# Shaping a nanobody against an excisionase-family protein

A tryptophan on a helix is the landmark of this binding site, which belongs to an excisionase-family DNA binding domain-containing protein from Desulfovibrionaceae. The binder is a 126-residue nanobody.

Target sequence: MSDTSKQPRLLTVREVADTLRVHRRTAYRLITRGDIKAIKIGTQWRVLEEALLDFIASGWKDAAHRPKPEKGPRQLRLPLDEE

Starting nanobody: QVQLVESGGGLVQPGGSLRLSCAASGFTFDSYDISTMGWFRQAPGQGLEAVAAIALPSGLTYYADSVKGRFTISRDNSKNTLYLQMNSLRAEDTAVYYCAARPASDDPDEEPIFYWGQGTLVTVSS

Modelled complex:
Amino acid sequence: MSDTSKQPRLLTVREVADTLRVHRRTAYRLITRGDIKAIKIGTQWRVLEEALLDFIASGWKDAAHRPKPEKGPRQLRLPLDEE
Amino acid sequence: QVQLVESGGGLVQPGGSLRLSCAASGFTFDSYDISTMGWFRQAPGQGLEAVAAIALPSGLTYYADSVKGRFTISRDNSKNTLYLQMNSLRAEDTAVYYCAARPASDDPDEEPIFYWGQGTLVTVSS
Repeated sequence: MSDTSKQPRLLTVREVADTLRVHRRTAYRLITRGDIKAIKIGTQWRVLEEALLDFIASGWKDAAHRPKPEKGPRQLRLPLDEE
Repeated sequence: QVQLVESGGGLVQPGGSLRLSCAASGFTFDSYDISTMGWFRQAPGQGLEAVAAIALPSGLTYYADSVKGRFTISRDNSKNTLYLQMNSLRAEDTAVYYCAARPASDDPDEEPIFYWGQGTLVTVSS
């Protein structure tokens, strides 16, 4: 057990963007559209870490229900189409 | 090109353990190409089921309720390899397990096109 319970579990828009590997504008849009549950404290958005996890989990589960590879659940996308 | 290769599947008795590996190439875990990696499985005659996922930058992890407490997802950035430690295996865990990677995307309305491995068979049988 190395992590302390003192670490904040409220994330900023920047931290959300870093976790999802998206631009901050995209993270802001996801939050303001309601795709990620968040609270607004004054002028600043804060996201519970668990809410971010729920968003990630939902996207992961959706992939199981809506596979979109053109030839089944596994599709190797090549920059060069040999056929 | 992104390539994912699973290994470590096999036959195991109920209550046993297996460790699955997924060797990744075409990206590194600290690059911005892939945001999330994880595992799916497909049992015979059933649809695909999400098993576990990890957000590569933060290490946040998701587990399906059916595997919580028994399975552990992890990664080793130096080996560019994702792992699934499966303990306390049950007959219902029998499935082909697929490693998958979700590309990072700045379009929240774009349907993501995951990269998938070829799968590794896990059979839990006495």

Residues are numbered sequentially along each chain, without an antibody scheme. At the outset, the target's tryptophan, W60, meets the nanobody's framework and all three binding loops (CDR1, CDR2 and CDR3). Each design adds substitutions to the template, meaning the best design so far. All structures and binding effects are computed and would need confirming by experiment.

## 1. S31→G/Y115→D

With S31→G/Y115→D included, the binder is predicted to outbind the starting design. CDR1 position 31 hydrogen-bonds to target R21 through its backbone, so glycine preserves the bond. CDR3 position 115 has no steady target contact before or after. Elsewhere, binder L48 gains target K68, while binder A50 leaves target W60. These contacts do not clearly explain the gain. Both substitutions enter the template.

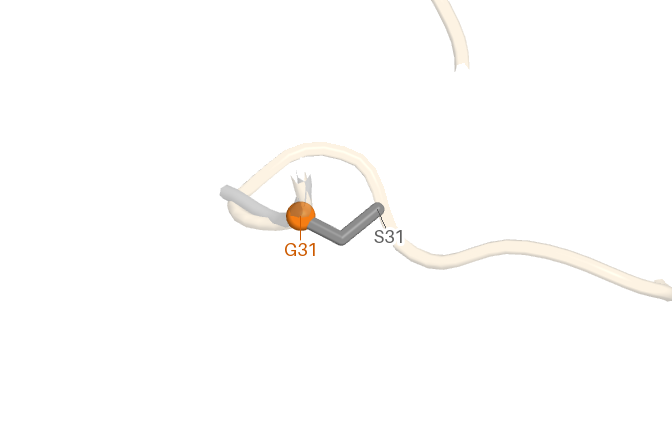
S31→G, with no target residue near enough to draw; close-ups show old side chains in gray, new ones in orange and target residues in blue. Throughout, dashed lines are the polar contacts of just the one model drawn; the text goes by what most predictions agree on, which may be fewer bonds.

## 2. A55→T/S58→Q

The predicted effect of A55→T/S58→Q on binding is negative. In CDR2, T55 settles against target I56, which alanine only grazes, and Q58 adds a hydrogen bond to target T19. However, binder L60 loses target L52, so the larger side chains may disturb the loop's fit. Neither is kept.

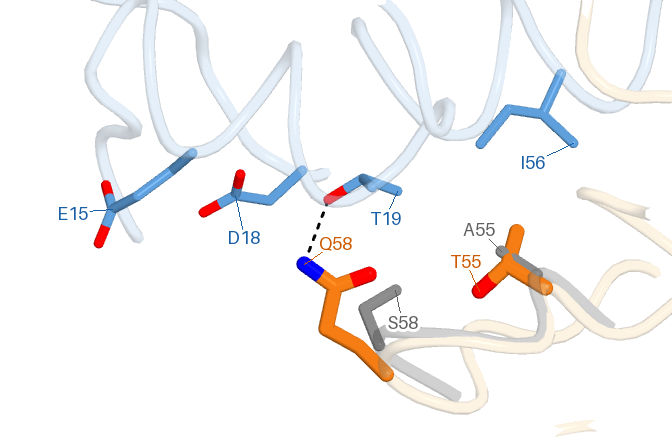
A55→T/S58→Q beside target E15, D18, T19 and I56.

## 3. G38→Y/F114→K

What G38→Y/F114→K does to this binder is lower its predicted affinity sharply. In the template, G38 lies at the edge of target W60, and F114 rests on target W60 and A63. The variant cannot be placed reliably. Crowding by tyrosine or replacing an aromatic contact with a charge could each be responsible. The template stands.

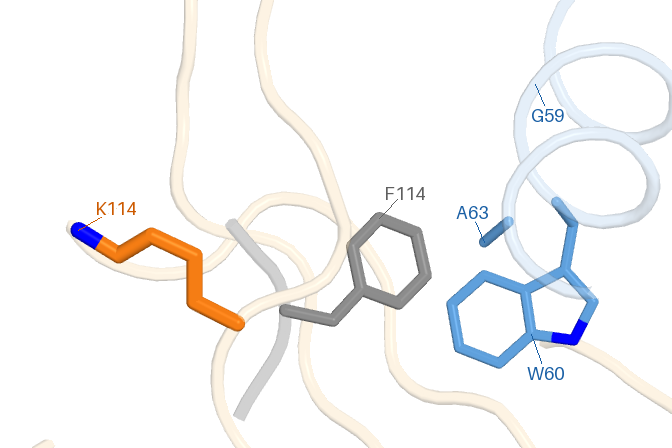
F114→K laid onto the template's pose, with target G59, W60 and A63.

## 4. L60→Y

Here L60→Y lowers predicted binding. The CDR2 leucine lies against target E49, L52 and L53. Tyrosine retains these neighbours, reaches target T19 and hydrogen-bonds to target R9 and E49. The added contacts do not explain the loss, though new hydrogen bonds may fail to repay the cost of stripping water from polar groups. Leucine stays.

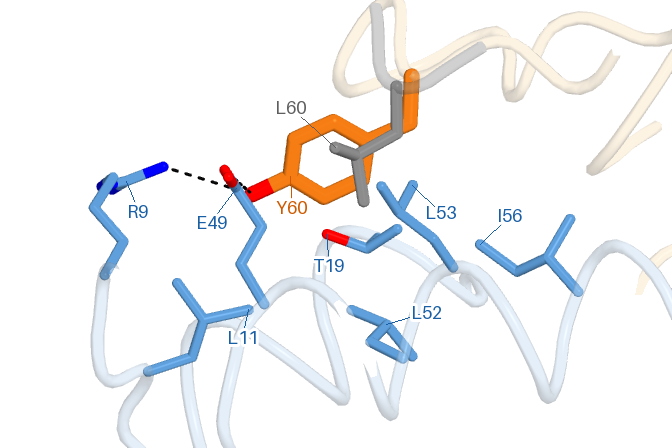
L60→Y among target R9, T19, E49, L52 and L53.

## 5. G38→H/A104→I

As long as it carries G38→H/A104→I, the binder is expected to fall far below the template. Beforehand, binder G38 skims target W60 and binder A104 touches target R21; afterwards, no dependable complex emerges. A second large residue at position 38 suggests crowding, although isoleucine may contribute. Both are dropped.

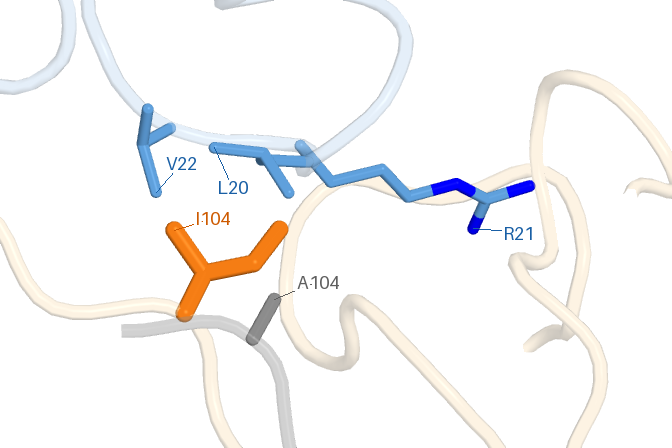
A104→I near target L20, R21 and V22.

## 6. G31→S/G59→S

The computed effect of G31→S/G59→S is about neutral. Binder position 31 keeps its backbone bond to target R21, and CDR2 position 59 makes no lasting target contact with either residue. The template retains both glycines.

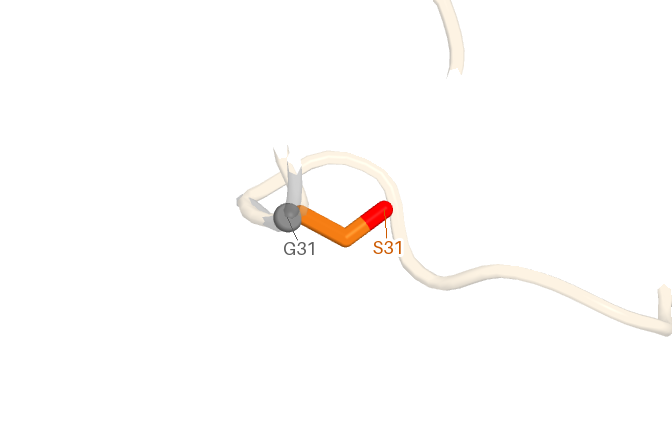
G31→S, with no target residue close enough to show.

## 7. T61→W

What T61→W does is reduce modelled affinity. The CDR2 threonine only brushes target L53, whereas tryptophan reaches target S2 and D3. Chain ends are often mobile, so this polar segment may offer a large ring little stable support. Threonine remains.

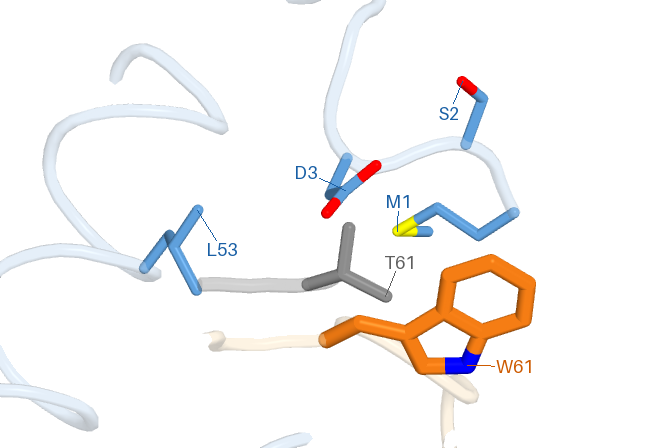
T61→W with target M1, S2, D3 and L53.

## 8. M37→W/D106→L

Here M37→W/D106→L greatly weakens predicted binding. In the template, M37 of CDR1 hardly meets target W60, while D106 of CDR3 sits against target V22 and H23 and hydrogen-bonds to target T26 and the H23 backbone. Leucine cannot form side-chain hydrogen bonds, and tryptophan adds bulk. With the variant's placement uncertain, neither can be singled out, and neither is kept.

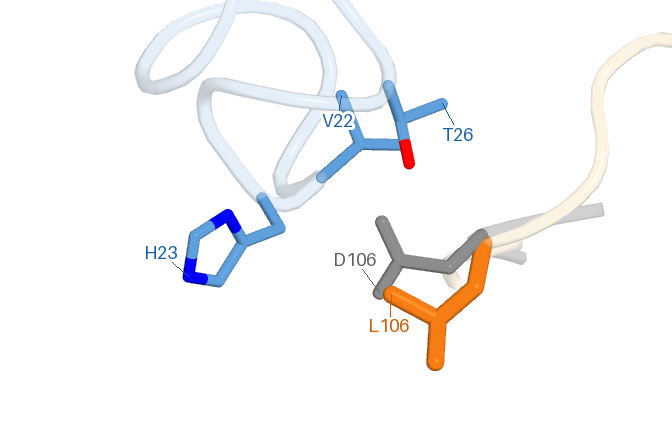
D106→L beside target V22, H23 and T26.

## 9. S35→Q

With S35→Q included, the binder is expected to track the template closely. The CDR1 serine lightly touches target T19, L20 and R21; glutamine lies against L20 and hydrogen-bonds to its backbone. The cost of ordering a longer side chain may cancel that benefit. Serine stays.

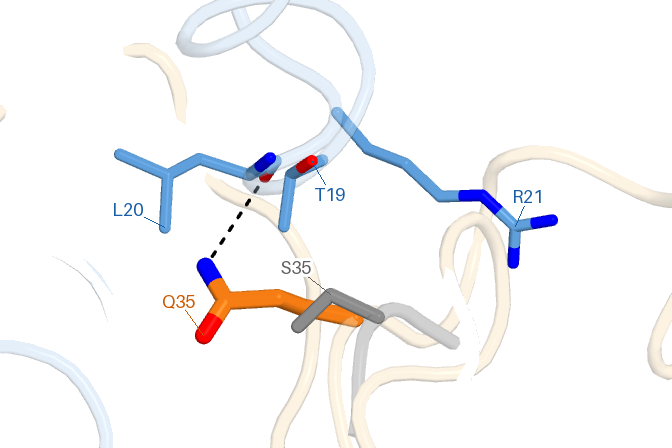
S35→Q alongside target T19, L20 and R21.

## 10. M37→I

The effect of M37→I on predicted binding is strongly negative. Both side chains scarcely reach target W60, but contacts shift elsewhere. Binder Y32, L48 and P57 lose target R21, K68 and T19, respectively, while binder L56 gains a backbone hydrogen bond to R21. Methionine may support the loops in a way that β-branched isoleucine cannot, a role that would also fit design 8. M37 is retained.

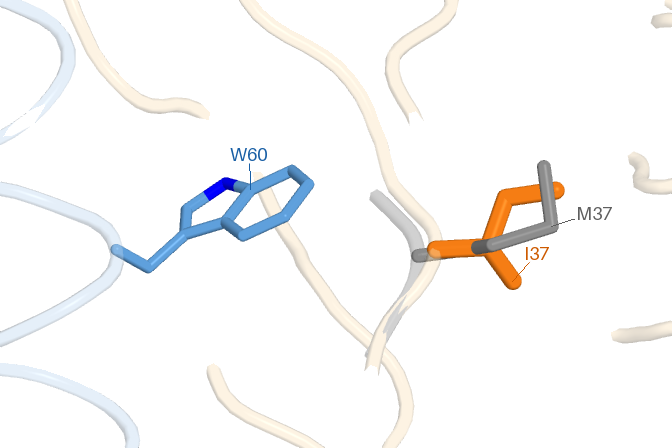
M37→I near target W60.

## 11. T36→S

What T36→S does to this binder is raise its predicted affinity. The CDR1 threonine rests against target W60; serine keeps that contact and adds a hydrogen bond. Removing a methyl group plausibly lets the hydroxyl approach the tryptophan at a better angle.

The surroundings adjust too. Binder A50 and R102 now meet target W60, and binder S35 meets target L20. In exchange, binder Y62 leaves W60, binder A52 loses its backbone bond to it, and A50 leaves target K61. S36 joins the template.

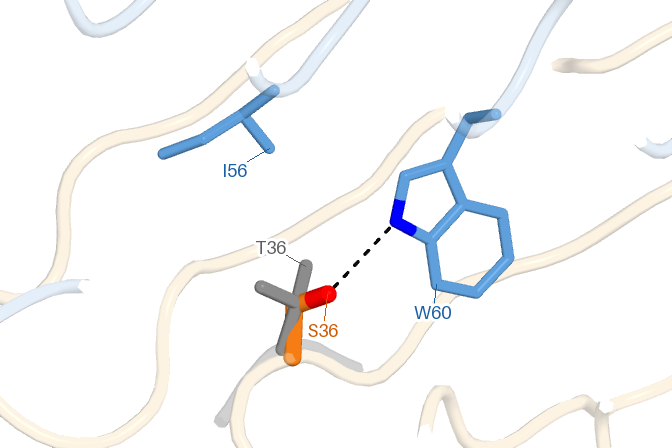
T36→S with target I56 and W60.

## 12. I34→D/P108→W

Here I34→D/P108→W lowers computed binding steeply. In the template, the backbone of I34 bonds to target R21, and P108 of CDR3 lies on target L30 and R33. The variant yields no trustworthy arrangement. A charge replacing a hydrophobic residue could unsettle CDR1, or tryptophan could overfill its site. The template is unchanged.

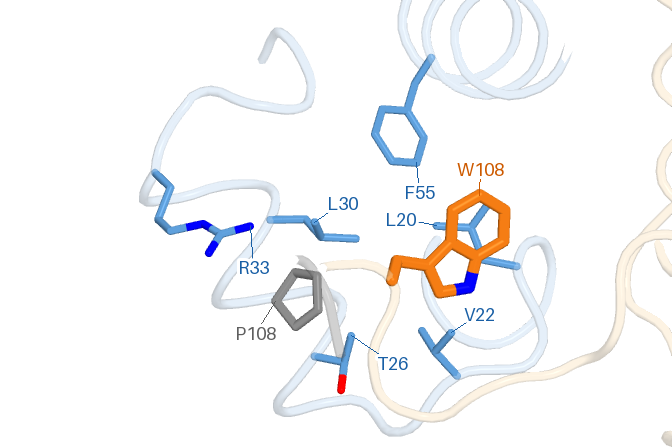
P108→W among target L20, V22, T26, L30, R33 and F55.

## 13. G31→S

Carrying G31→S alone, the binder is predicted to roughly match the template. The backbone bond to target R21 again persists. This isolated reversal suggests that Y115→D supplies the gain in design 1, by a route the contacts do not reveal. G31 stays.

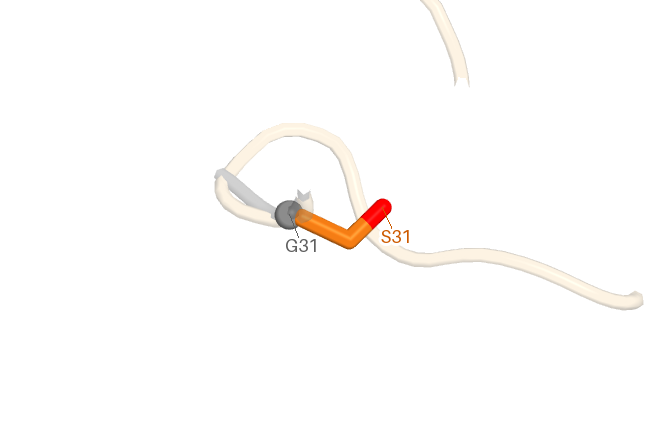
G31→S, with no target residue within drawing distance.

## 14. D30→W/P108→Y

The modelled effect of D30→W/P108→Y is essentially neutral. Binder position 30 remains at the fringe of target R21. Y108 keeps target L30 and trades R33 for F55. Binder D106 gains packing against target T26, while binder S35 and R102 lose target L20 and W60, respectively. An aromatic ring at 108 thus appears tolerable in this pairing, but neither substitution is adopted.

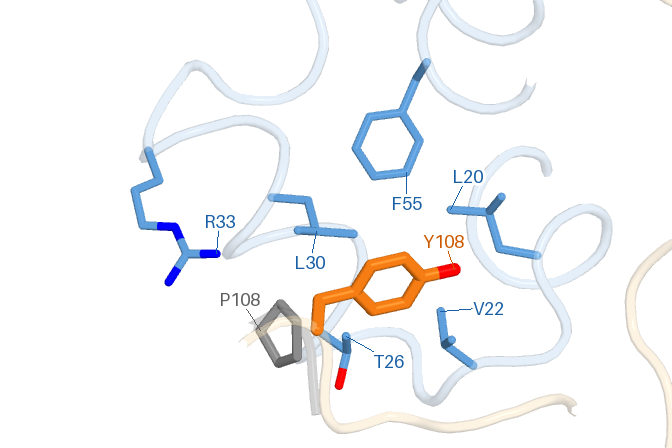
P108→Y among target L20, V22, T26, L30, R33 and F55.

## 15. Y32→M/I113→L

What Y32→M/I113→L does is leave predicted affinity about where it is. Methionine takes over tyrosine's contact with target R21, suggesting that this CDR1 position needs no ring. CDR3 position 113 gives up only a glancing contact with target P69. The template stands.

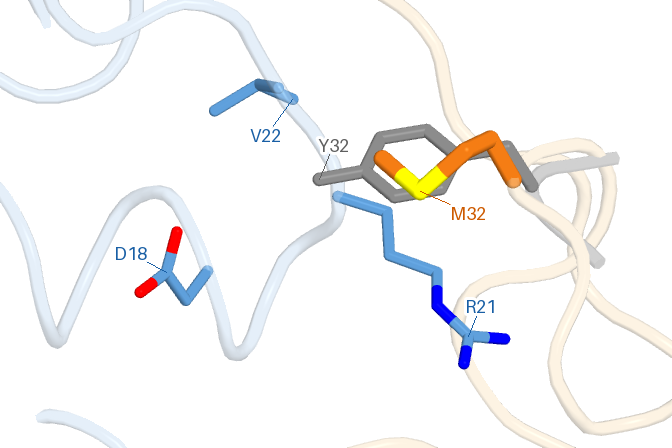
Y32→M beside target D18, R21 and V22.

## 16. G38→L

Here G38→L severely lowers predicted binding. Binder G38 only just reaches target W60, and with leucine the complex cannot be modelled with confidence. This single substitution supports the inference from designs 3 and 5 that position 38 lacks room for a large side chain. Glycine is kept.

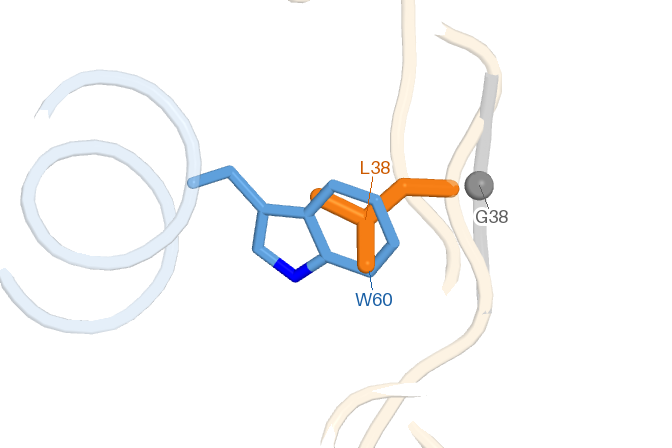
G38→L laid onto the template's pose, next to target W60.

## What this target wants from a binder

The best overall is design 11, carrying S31→G/T36→S/Y115→D. Its interface is modelled with confidence, and it is predicted to bind far better than the start.

Final sequence: QVQLVESGGGLVQPGGSLRLSCAASGFTFDGYDISSMGWFRQAPGQGLEAVAAIALPSGLTYYADSVKGRFTISRDNSKNTLYLQMNSLRAEDTAVYYCAARPASDDPDEEPIFDWGQGTLVTVSS

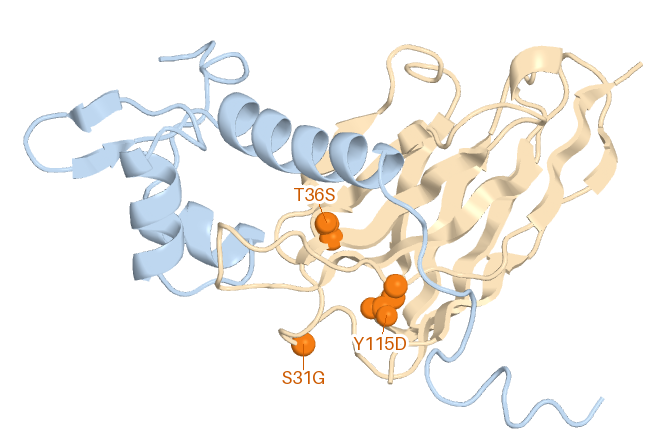
The final complex, with the target pale blue, the binder pale orange and side chains that differ from the start as orange spheres.

The predictions favor a close, largely nonpolar enclosure for target W60: aromatic binder residues F40 and F114, small alanines at 50, 53 and 100, and a hydrogen-bonding serine at 36. They also favor keeping binder G38 and M37, although both make little direct contact.

Around this centre, the preferred design holds target R21 through the CDR1 backbone at 29, 31 and 34, with some side-chain freedom at 31 and 32. Binder L60 suits the helical patch at target L52 and L53. In CDR3, D106 hydrogen-bonds to target H23 and T26, while D109 and E111 form salt bridges with target R33 and R66, though none of these acids is tested alone.

The predictions disfavor bulk at binder position 38, isoleucine at 37, and the larger CDR2 residues tried at 60, at 61, and jointly at 55 and 58, even when they add contacts.